Sequence edits in a nanobody designed against a glyoxalase-domain protein

The target was a glyoxalase/fosfomycin resistance/dioxygenase domain-containing protein from Mycobacteriales.

Target sequence: MTISAMARKTQVSQATGGGHLTPVTPSRHAPTMQISYLVLYVTDPEASAAWYTDALGLRFTEEQHGVNGPVHYSTALGGGTVLELFSAGDDHPVTRTRIGLVVPDPFGVRPAPTLITDPDGNRIEVTARAASA

Starting nanobody, numbered sequentially along the chain: QVQLQESGGGLVQAGGSLRLSCAASRSLSQFYSLNWYRQPPGMQRELVATIWIAGIIAYADSVKGRFTISRDRARNTVYLQMNSLKPEDTGVYYCNAAPLDWETGIFTEYWGQGTQVTVSS

Structure prediction before any mutation:
């Protein structure tokens, strides 16, 4: 018995008619307001990256912008949001917040939302939902 | 590619215990879900236990309270502890692991070759 993740592709179709030249008009989606990135200021970015990798299966890239910029870790979430882990300090105290995540439920288990806590006390509420058809 | 190798099956009397192991060729943190299935004689394969991200764990009703799924990240190994075994638990047990590509949403399943568990009355 196998439960497969469903992947959907958006296809842009072109139609021409009547023998006249029509500009190609793909389906357009105006961008909506979206979170492009979130920064957590954490005690130890490398340790937190390992924790999020183990807890959520994320893959982080170590980054540094400029030779003197802070070393940080970033990962892409679904939907294009980037989660960034920066070292906390005097200018930016440790982040204490709550984040809700929706993840796939490939087995139809419908578990209750699960609350996990990262090394700095950030709470992550994970809700599993079935993939849309 | 991911390789999964089950071990720990065998013949055991009813009421006994077995621990199945599944060694993965990649870090367990790369998988969205890690699962045990079984195929009883003459029946379709059925999900027995699953452990997935955020520590979500679920069991089939028929094994709840008797079986425990766990993982050891240092050894890249998933376990199924089976206690209070019944003849109805007889079958081939399969390890299944599934990474999820968060960027594409592609969910790929990998299967082990299976290990036989036989519970005699």
């Amino acid at each position: 018995m196998t439960i497969s993740a469903m992947a959907r592709k958006t296809q842009v179709s072109q139609a021409t008619g009547g023998g006249h030249l029509t500009p190609v008009t793909p389906s357009r989606h105006a961008p909506t307001m979206q979170i492009s990135y979130l920064v957590l200021y954490v005690t130890d970015p490398e340790a937190s990256a390992a924790w999020y990798t183990d807890a959520l299966g994320l893959r982080f890239t170590e980054e540094q912008h400029g030779v003197n910029g802070p070393v940080h870790y970033s990962t892409a979430l679904g939907g294009g949001t980037v989660l960034e882990l920066f070292s906390a300090g005097d200018d930016h105290p440790v982040t204490r917040t709550r984040i809700g995540l929706v993840v796939p439920d490939p087995f139809g288990v419908r578990p209750a939302p699960t609350l996990i806590t990262d090394p700095d006390g950030n709470r992550i509420e994970v809700t599993a939902r079935a993939a849309s058809a | 590619q991911v390789q999964l190798q089950e071990s720990g099956g065998g013949l055991v009397q009813a009421g006994g215990s077995l621990r199945l192991s599944c060694a993965a060729s990649r870090s367990l943190s790369q998988f969205y879900s890690l699962n045990w299935y079984r195929q009883p004689p003459g029946m379709q394969r059925e999900l027995v236990a699953t452990i997935w991200i955020a520590g979500i764990i679920a069991y089939a009703d028929s094994v709840k309270g008797r079986f425990t799924i766990s993982r050891d990240r240092a050894r890249n190994t998933v376990y199924l502890q089976m206690n209070s075994l019944k003849p109805e638990d007889t079958g081939v047990y399969y390890c299944n692991a599934a990474p999820l590509d968060w960027e594409t949403g592609i969910f790929t399943e990998y299967w082990g070759q299976g290990t036989q568990v036989t519970v005699s009355s």

All structures and all effects of edits were computed, not measured.

The first design made the edit S29D in the binder's CDR1, where serine rested against target T53. The binder carrying it was predicted to underperform the starting nanobody, which remained the reference, the best design so far and the basis for the next edit. The aspartate lay against target D54, and binder Y32 lost contact with target V103. Repulsion between the two acidic side chains was a likely cause.

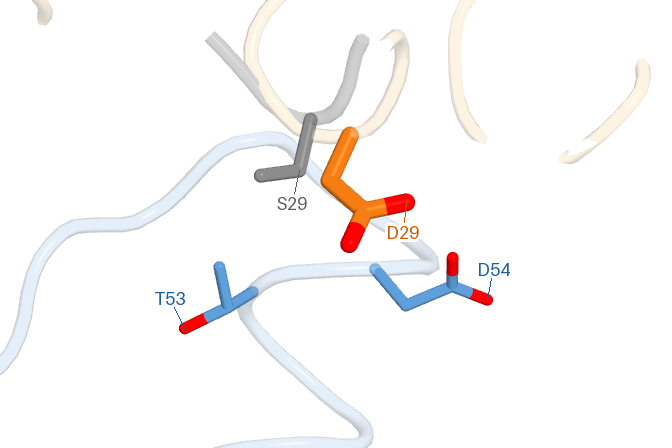
S29D near target T53 and D54, with the old side chain gray, the new one orange and target residues blue. Here and below, any dashes link polar atoms that lie close in one sampled model; only those that persist from model to model count as bonds in the text.

Y32R replaced a CDR1 tyrosine that packed against target V103, P104 and P106 and hydrogen-bonded to the P104 backbone. This variant was predicted to bind far less tightly than the reference. Arginine found no lasting contact, suggesting that a flexible, charged chain could not replace a ring on this nonpolar surface.

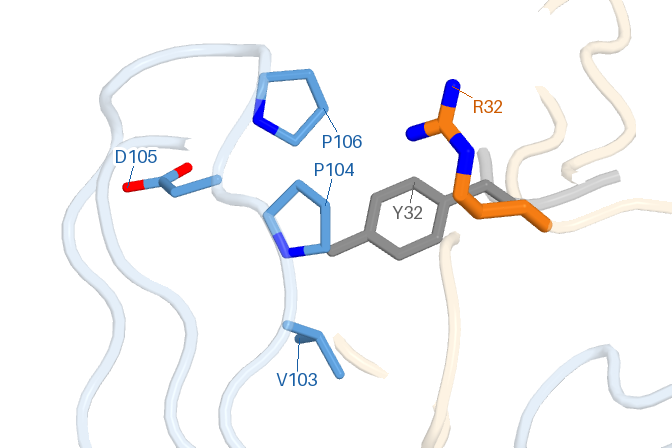
Y32R with target V103, P104, D105 and P106.

N35Y enlarged a CDR1 residue that touched target F107. What it produced was weaker predicted binding. Tyrosine still met that ring, as binder E109 now did, but the pose shifted: binder L47 and W52 lost target F107, and binder A58 lost target V109. The added bulk probably displaced existing packing.

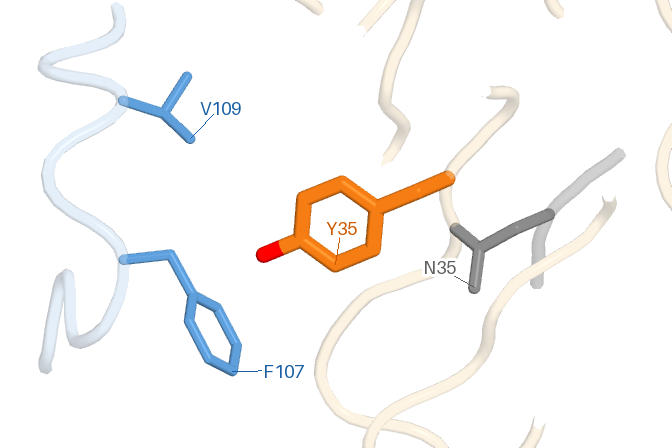
N35Y with target F107 and V109.

The binder's own F107, in CDR3, lay against target P106 and received the edit F107Y. This design was predicted to roughly match the reference and was not kept. Tyrosine preserved the proline contact, and its hydroxyl apparently added little.

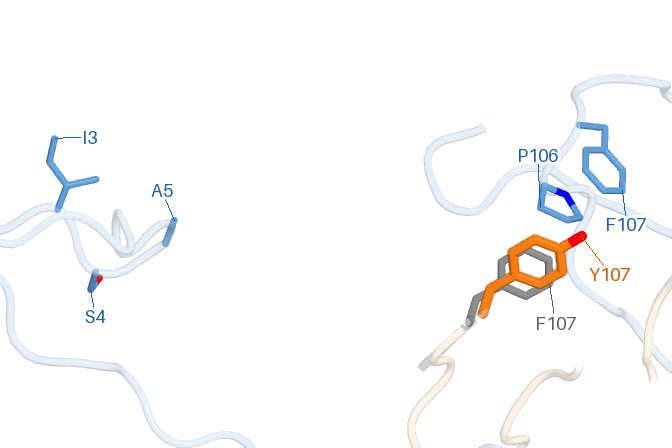
Binder F107Y with target I3, S4, A5, P106 and F107.

P99R changed a CDR3 proline that had no persistent contact with the target. The variant was predicted to bind more tightly and became the reference. Arginine made no persistent contact either, although binder T50 now reached target F107 and binder R73 lost its salt bridge to target D54. These changes did not clearly explain the gain; removing proline may have let the loop settle differently.

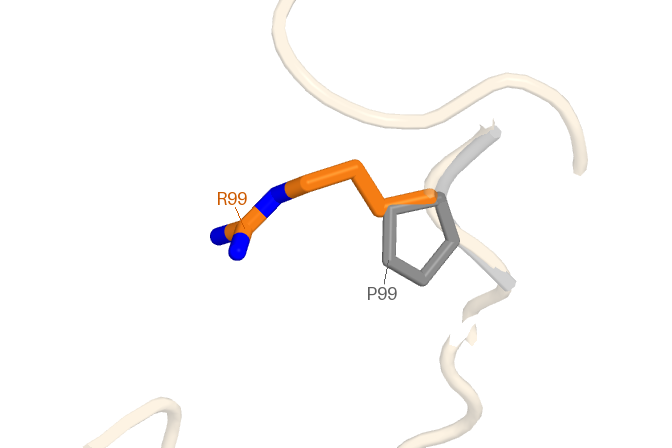
P99R, with no target residue close enough to be drawn.

F107W returned to the CDR3 phenylalanine, which now touched target P104 and P106. It produced tighter predicted binding and joined P99R in the reference. Tryptophan contacted only P104, so any advantage presumably lay in how the broader ring fitted there or supported its own loop.

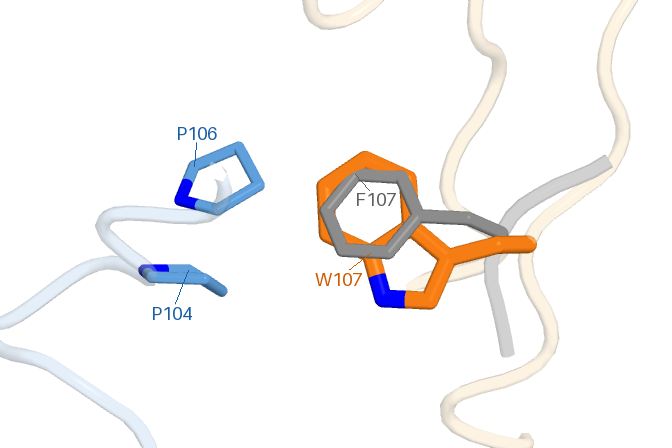
Binder F107W with target P104 and P106.

A54G trimmed a CDR2 alanine that nestled against target I116 and V126 and shared a backbone hydrogen bond with target A55. The resulting binder was predicted to fall far short of the reference. Glycine kept that bond and added one to target T114, but the packing vanished, as did the hydrogen bond from binder R73 to the target D54 backbone. The methyl group probably filled a small hydrophobic recess, and glycine may also have loosened the loop.

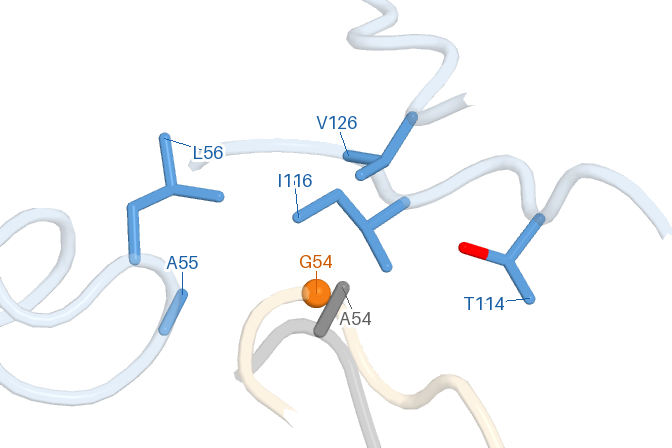
A54G with target A55, L56, T114, I116 and V126.

S29R altered the CDR1 serine, by then touching target T53 and D54. The variant was predicted to bind about as tightly as the reference and was set aside. Arginine formed a salt bridge with D54, and binder Q30 met target R59. The cost of ordering and desolvating a long charged chain may have offset these gains.

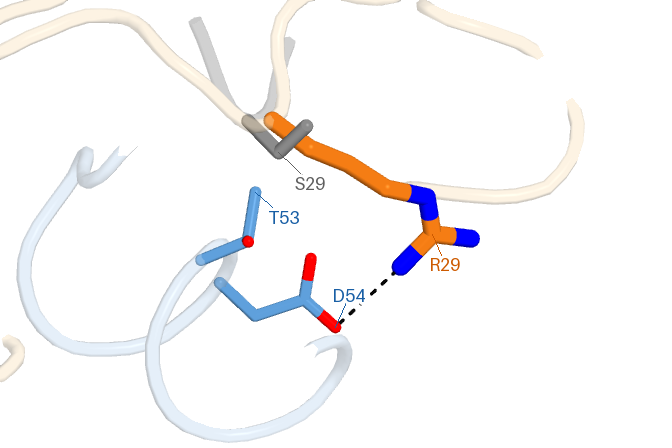
S29R with target T53 and D54.

S33G removed a CDR1 side chain that only grazed target F107. The result was weaker predicted binding. Glycine held no stable contact, but so slight a loss hardly explained the outcome, and greater backbone flexibility may have contributed.

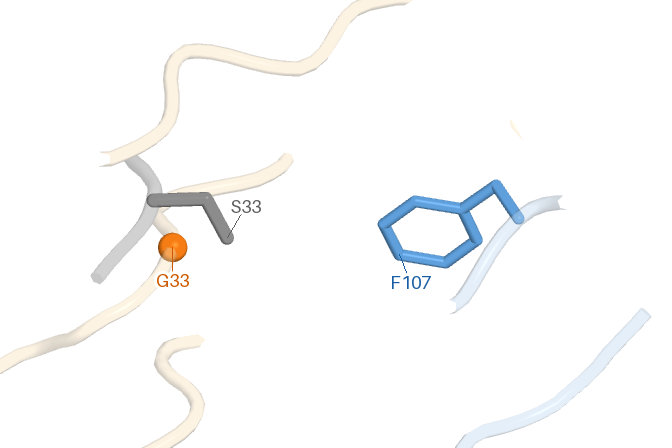
S33G with target F107.

L100E replaced a CDR3 leucine resting on target P104. The binder carrying it was predicted to underperform the reference by a wide margin. Glutamate scarcely reached the proline, probably because a carboxylate prefers water to the nonpolar ring that leucine had covered.

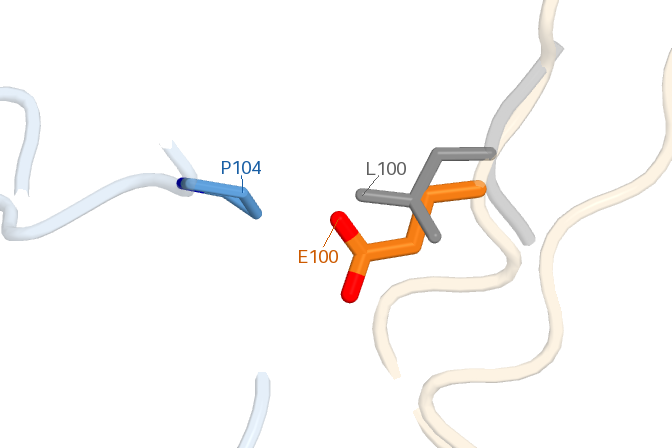
L100E with target P104.

E103A shortened a CDR3 glutamate that lay against target A76. This variant was predicted to bind about as tightly as the reference, which stayed unchanged. Alanine merely brushed A76, implying that the original contact contributed little.

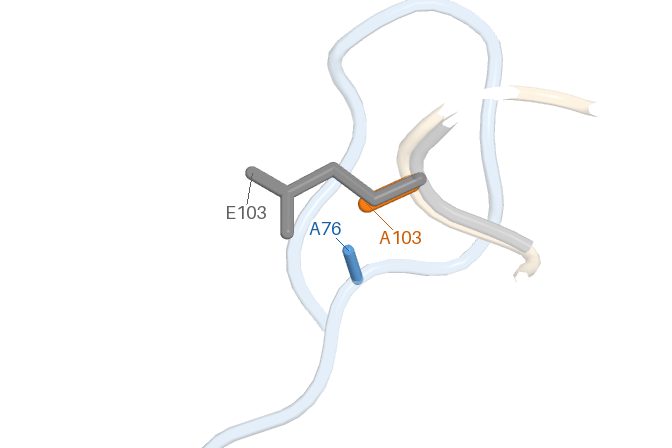
E103A with target A76.

I56T changed a CDR2 isoleucine packed against target P111. What followed was weaker predicted binding. Threonine retained the contact, but being smaller and more polar, it probably covered the proline less well.

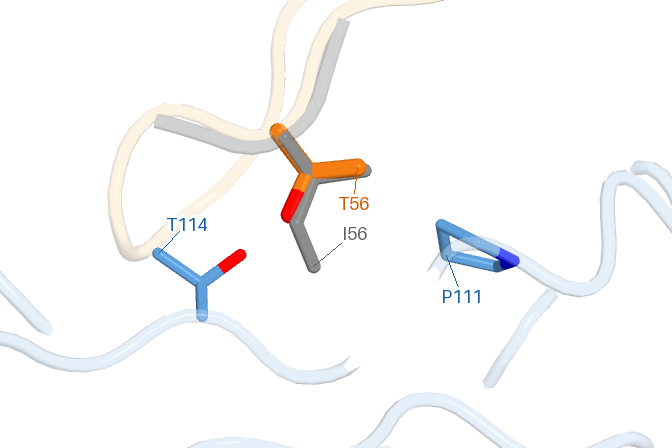
I56T with target P111 and T114, the old binder laid onto the new pose.

I56K put lysine in place of the same isoleucine on target P111. This design was predicted to perform far worse than the reference. It could not be placed reliably on the target, so its contacts were unknown, although the outcome was consistent with a preference for nonpolar side chains here.

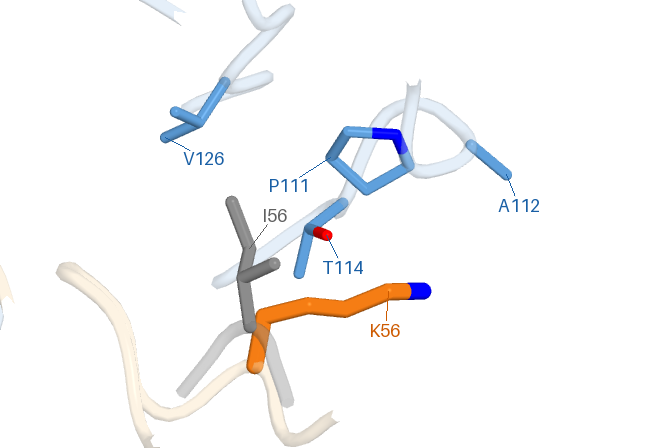
I56K with target P111, A112, T114 and V126.

W52M replaced a CDR2 tryptophan that spanned target D105, P106, F107, V109, P111 and A128. The variant was predicted to bind more tightly and became the reference. Methionine touched only V109, while binder S29 lost target T53 and binder R73 lost its hydrogen bond to the target D54 backbone. The contacts did not account for the improvement; perhaps a flexible side chain sat more easily against this target loop than the bulky indole.

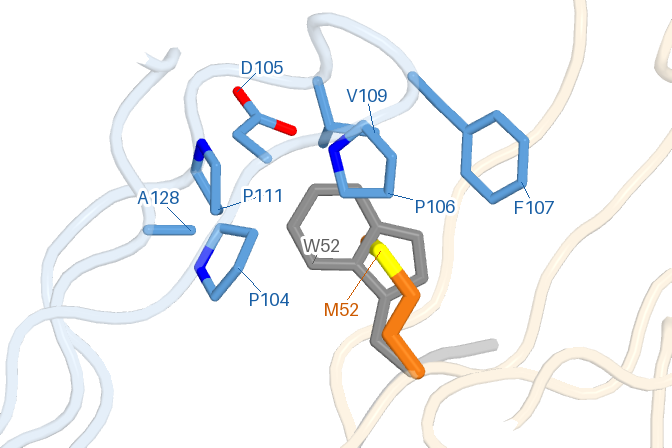
W52M with target P104, D105, P106, F107, V109, P111 and A128.

S33R lengthened the CDR1 serine that skimmed target F107. It produced much weaker predicted binding. Arginine packed against that ring, but neighbouring binder Y32 lost target P106. Together with the glycine result, this suggested that serine was small enough to avoid crowding without making the loop too flexible.

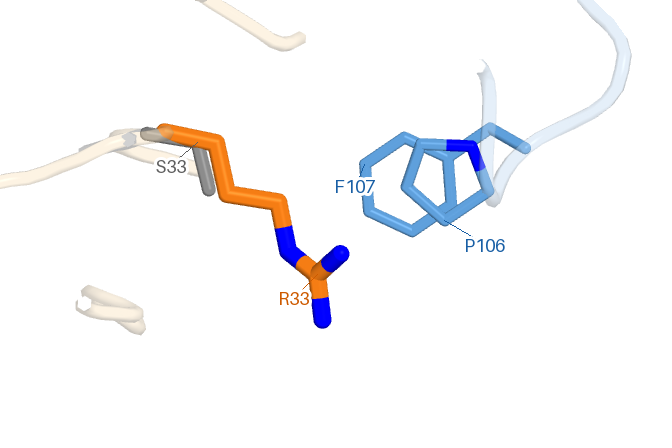
S33R with target P106 and F107.

I56V removed one carbon from the CDR2 isoleucine touching target P111. The binder carrying it was predicted to be on a par with the reference and was not adopted. Valine stayed on P111. Elsewhere, binder Q30 gained a hydrogen bond to target R59 and binder R71 a salt bridge to target D54, while binder W102 lost its bond to the target L56 backbone. Since valine resembles threonine in shape, nonpolar character seemed to matter more here than exact size.

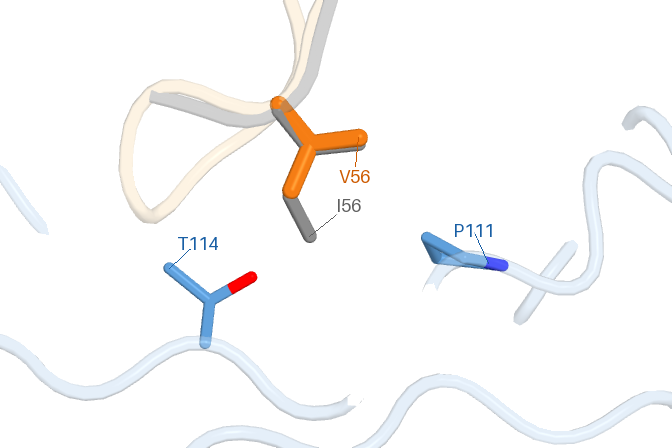
I56V with target P111 and T114.

T50D altered a CDR2 threonine lying against target F107. This variant was predicted to bind less tightly than the reference. The contact persisted, so the penalty may have come from partly burying a negative charge beside an aromatic ring.

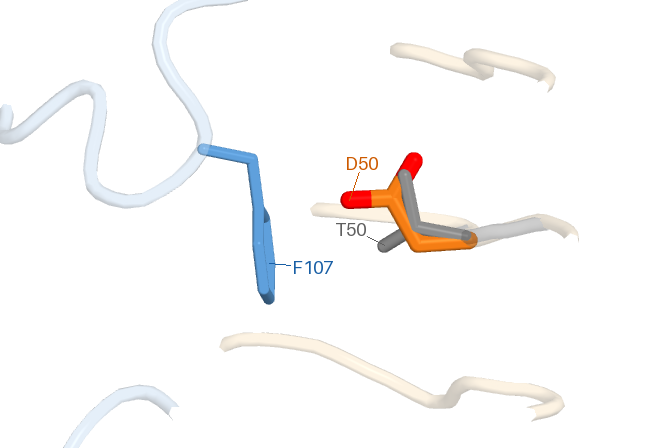
T50D with target F107.

Y32I replaced the CDR1 tyrosine, which packed against target P104 and P106 and still hydrogen-bonded to the P104 backbone. What it produced was far weaker predicted binding. Isoleucine made no sustained contact, and binder W107 lost target P104, although binder S29 gained a hydrogen bond to target D54. As arginine had also fared poorly, the site appeared to depend on tyrosine's ring, its hydrogen bond or both.

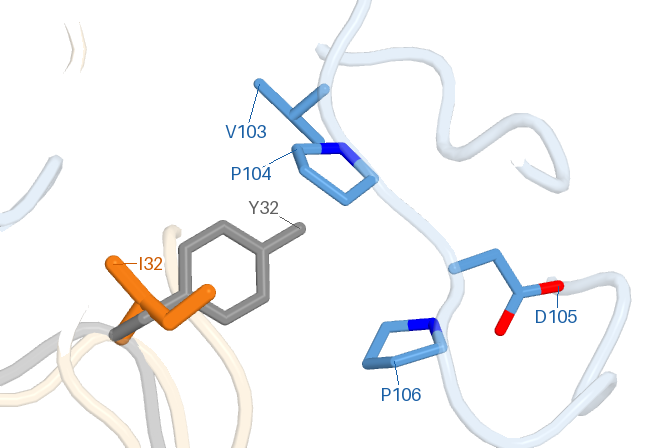
Y32I with target V103, P104, D105 and P106.

The best design overall carried P99R, F107W and W52M. It was predicted to bind far better than the starting nanobody, and its interface was modelled with confidence.

Final sequence: QVQLQESGGGLVQAGGSLRLSCAASRSLSQFYSLNWYRQPPGMQRELVATIMIAGIIAYADSVKGRFTISRDRARNTVYLQMNSLKPEDTGVYYCNAARLDWETGIWTEYWGQGTQVTVSS

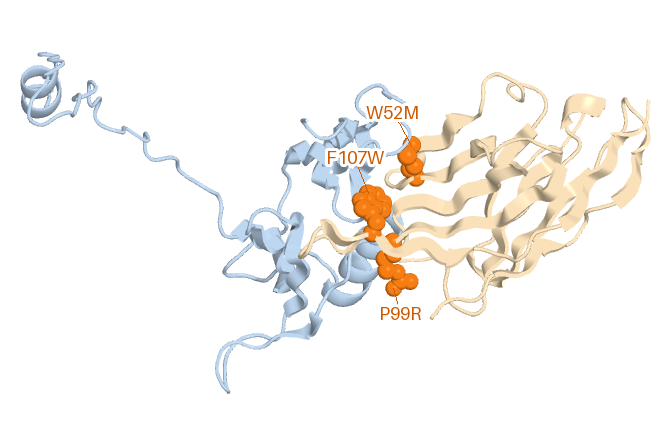
The final complex, with the target pale blue, the binder pale orange and side chains that differ from the start as orange spheres.

The predictions favored a largely nonpolar interface. Target V103, P104 and P106 were best covered by tyrosine at binder position 32, leucine at 100 and tryptophan at 107, alongside binder I53 and W102, which were never edited. In CDR2, they favored alanine at 54 against target I116 and V126, isoleucine or valine at 56 against target P111, and methionine over tryptophan at 52 against target V109. Around target F107, the modest, uncharged binder residues S33, N35 and T50 were preferred to every replacement tried. Arginine was favored over proline at binder position 99 despite making no steady contact.

The changes to avoid, by these predictions, were charge against the target's prolines or F107, an acid beside target D54, bulk at binder positions 33 and 35, and glycine at 33 or 54. Additional contacts were an unreliable guide: a new salt bridge to target D54 left predicted binding about the same, whereas replacing a tryptophan with a methionine that touched less of the target improved it.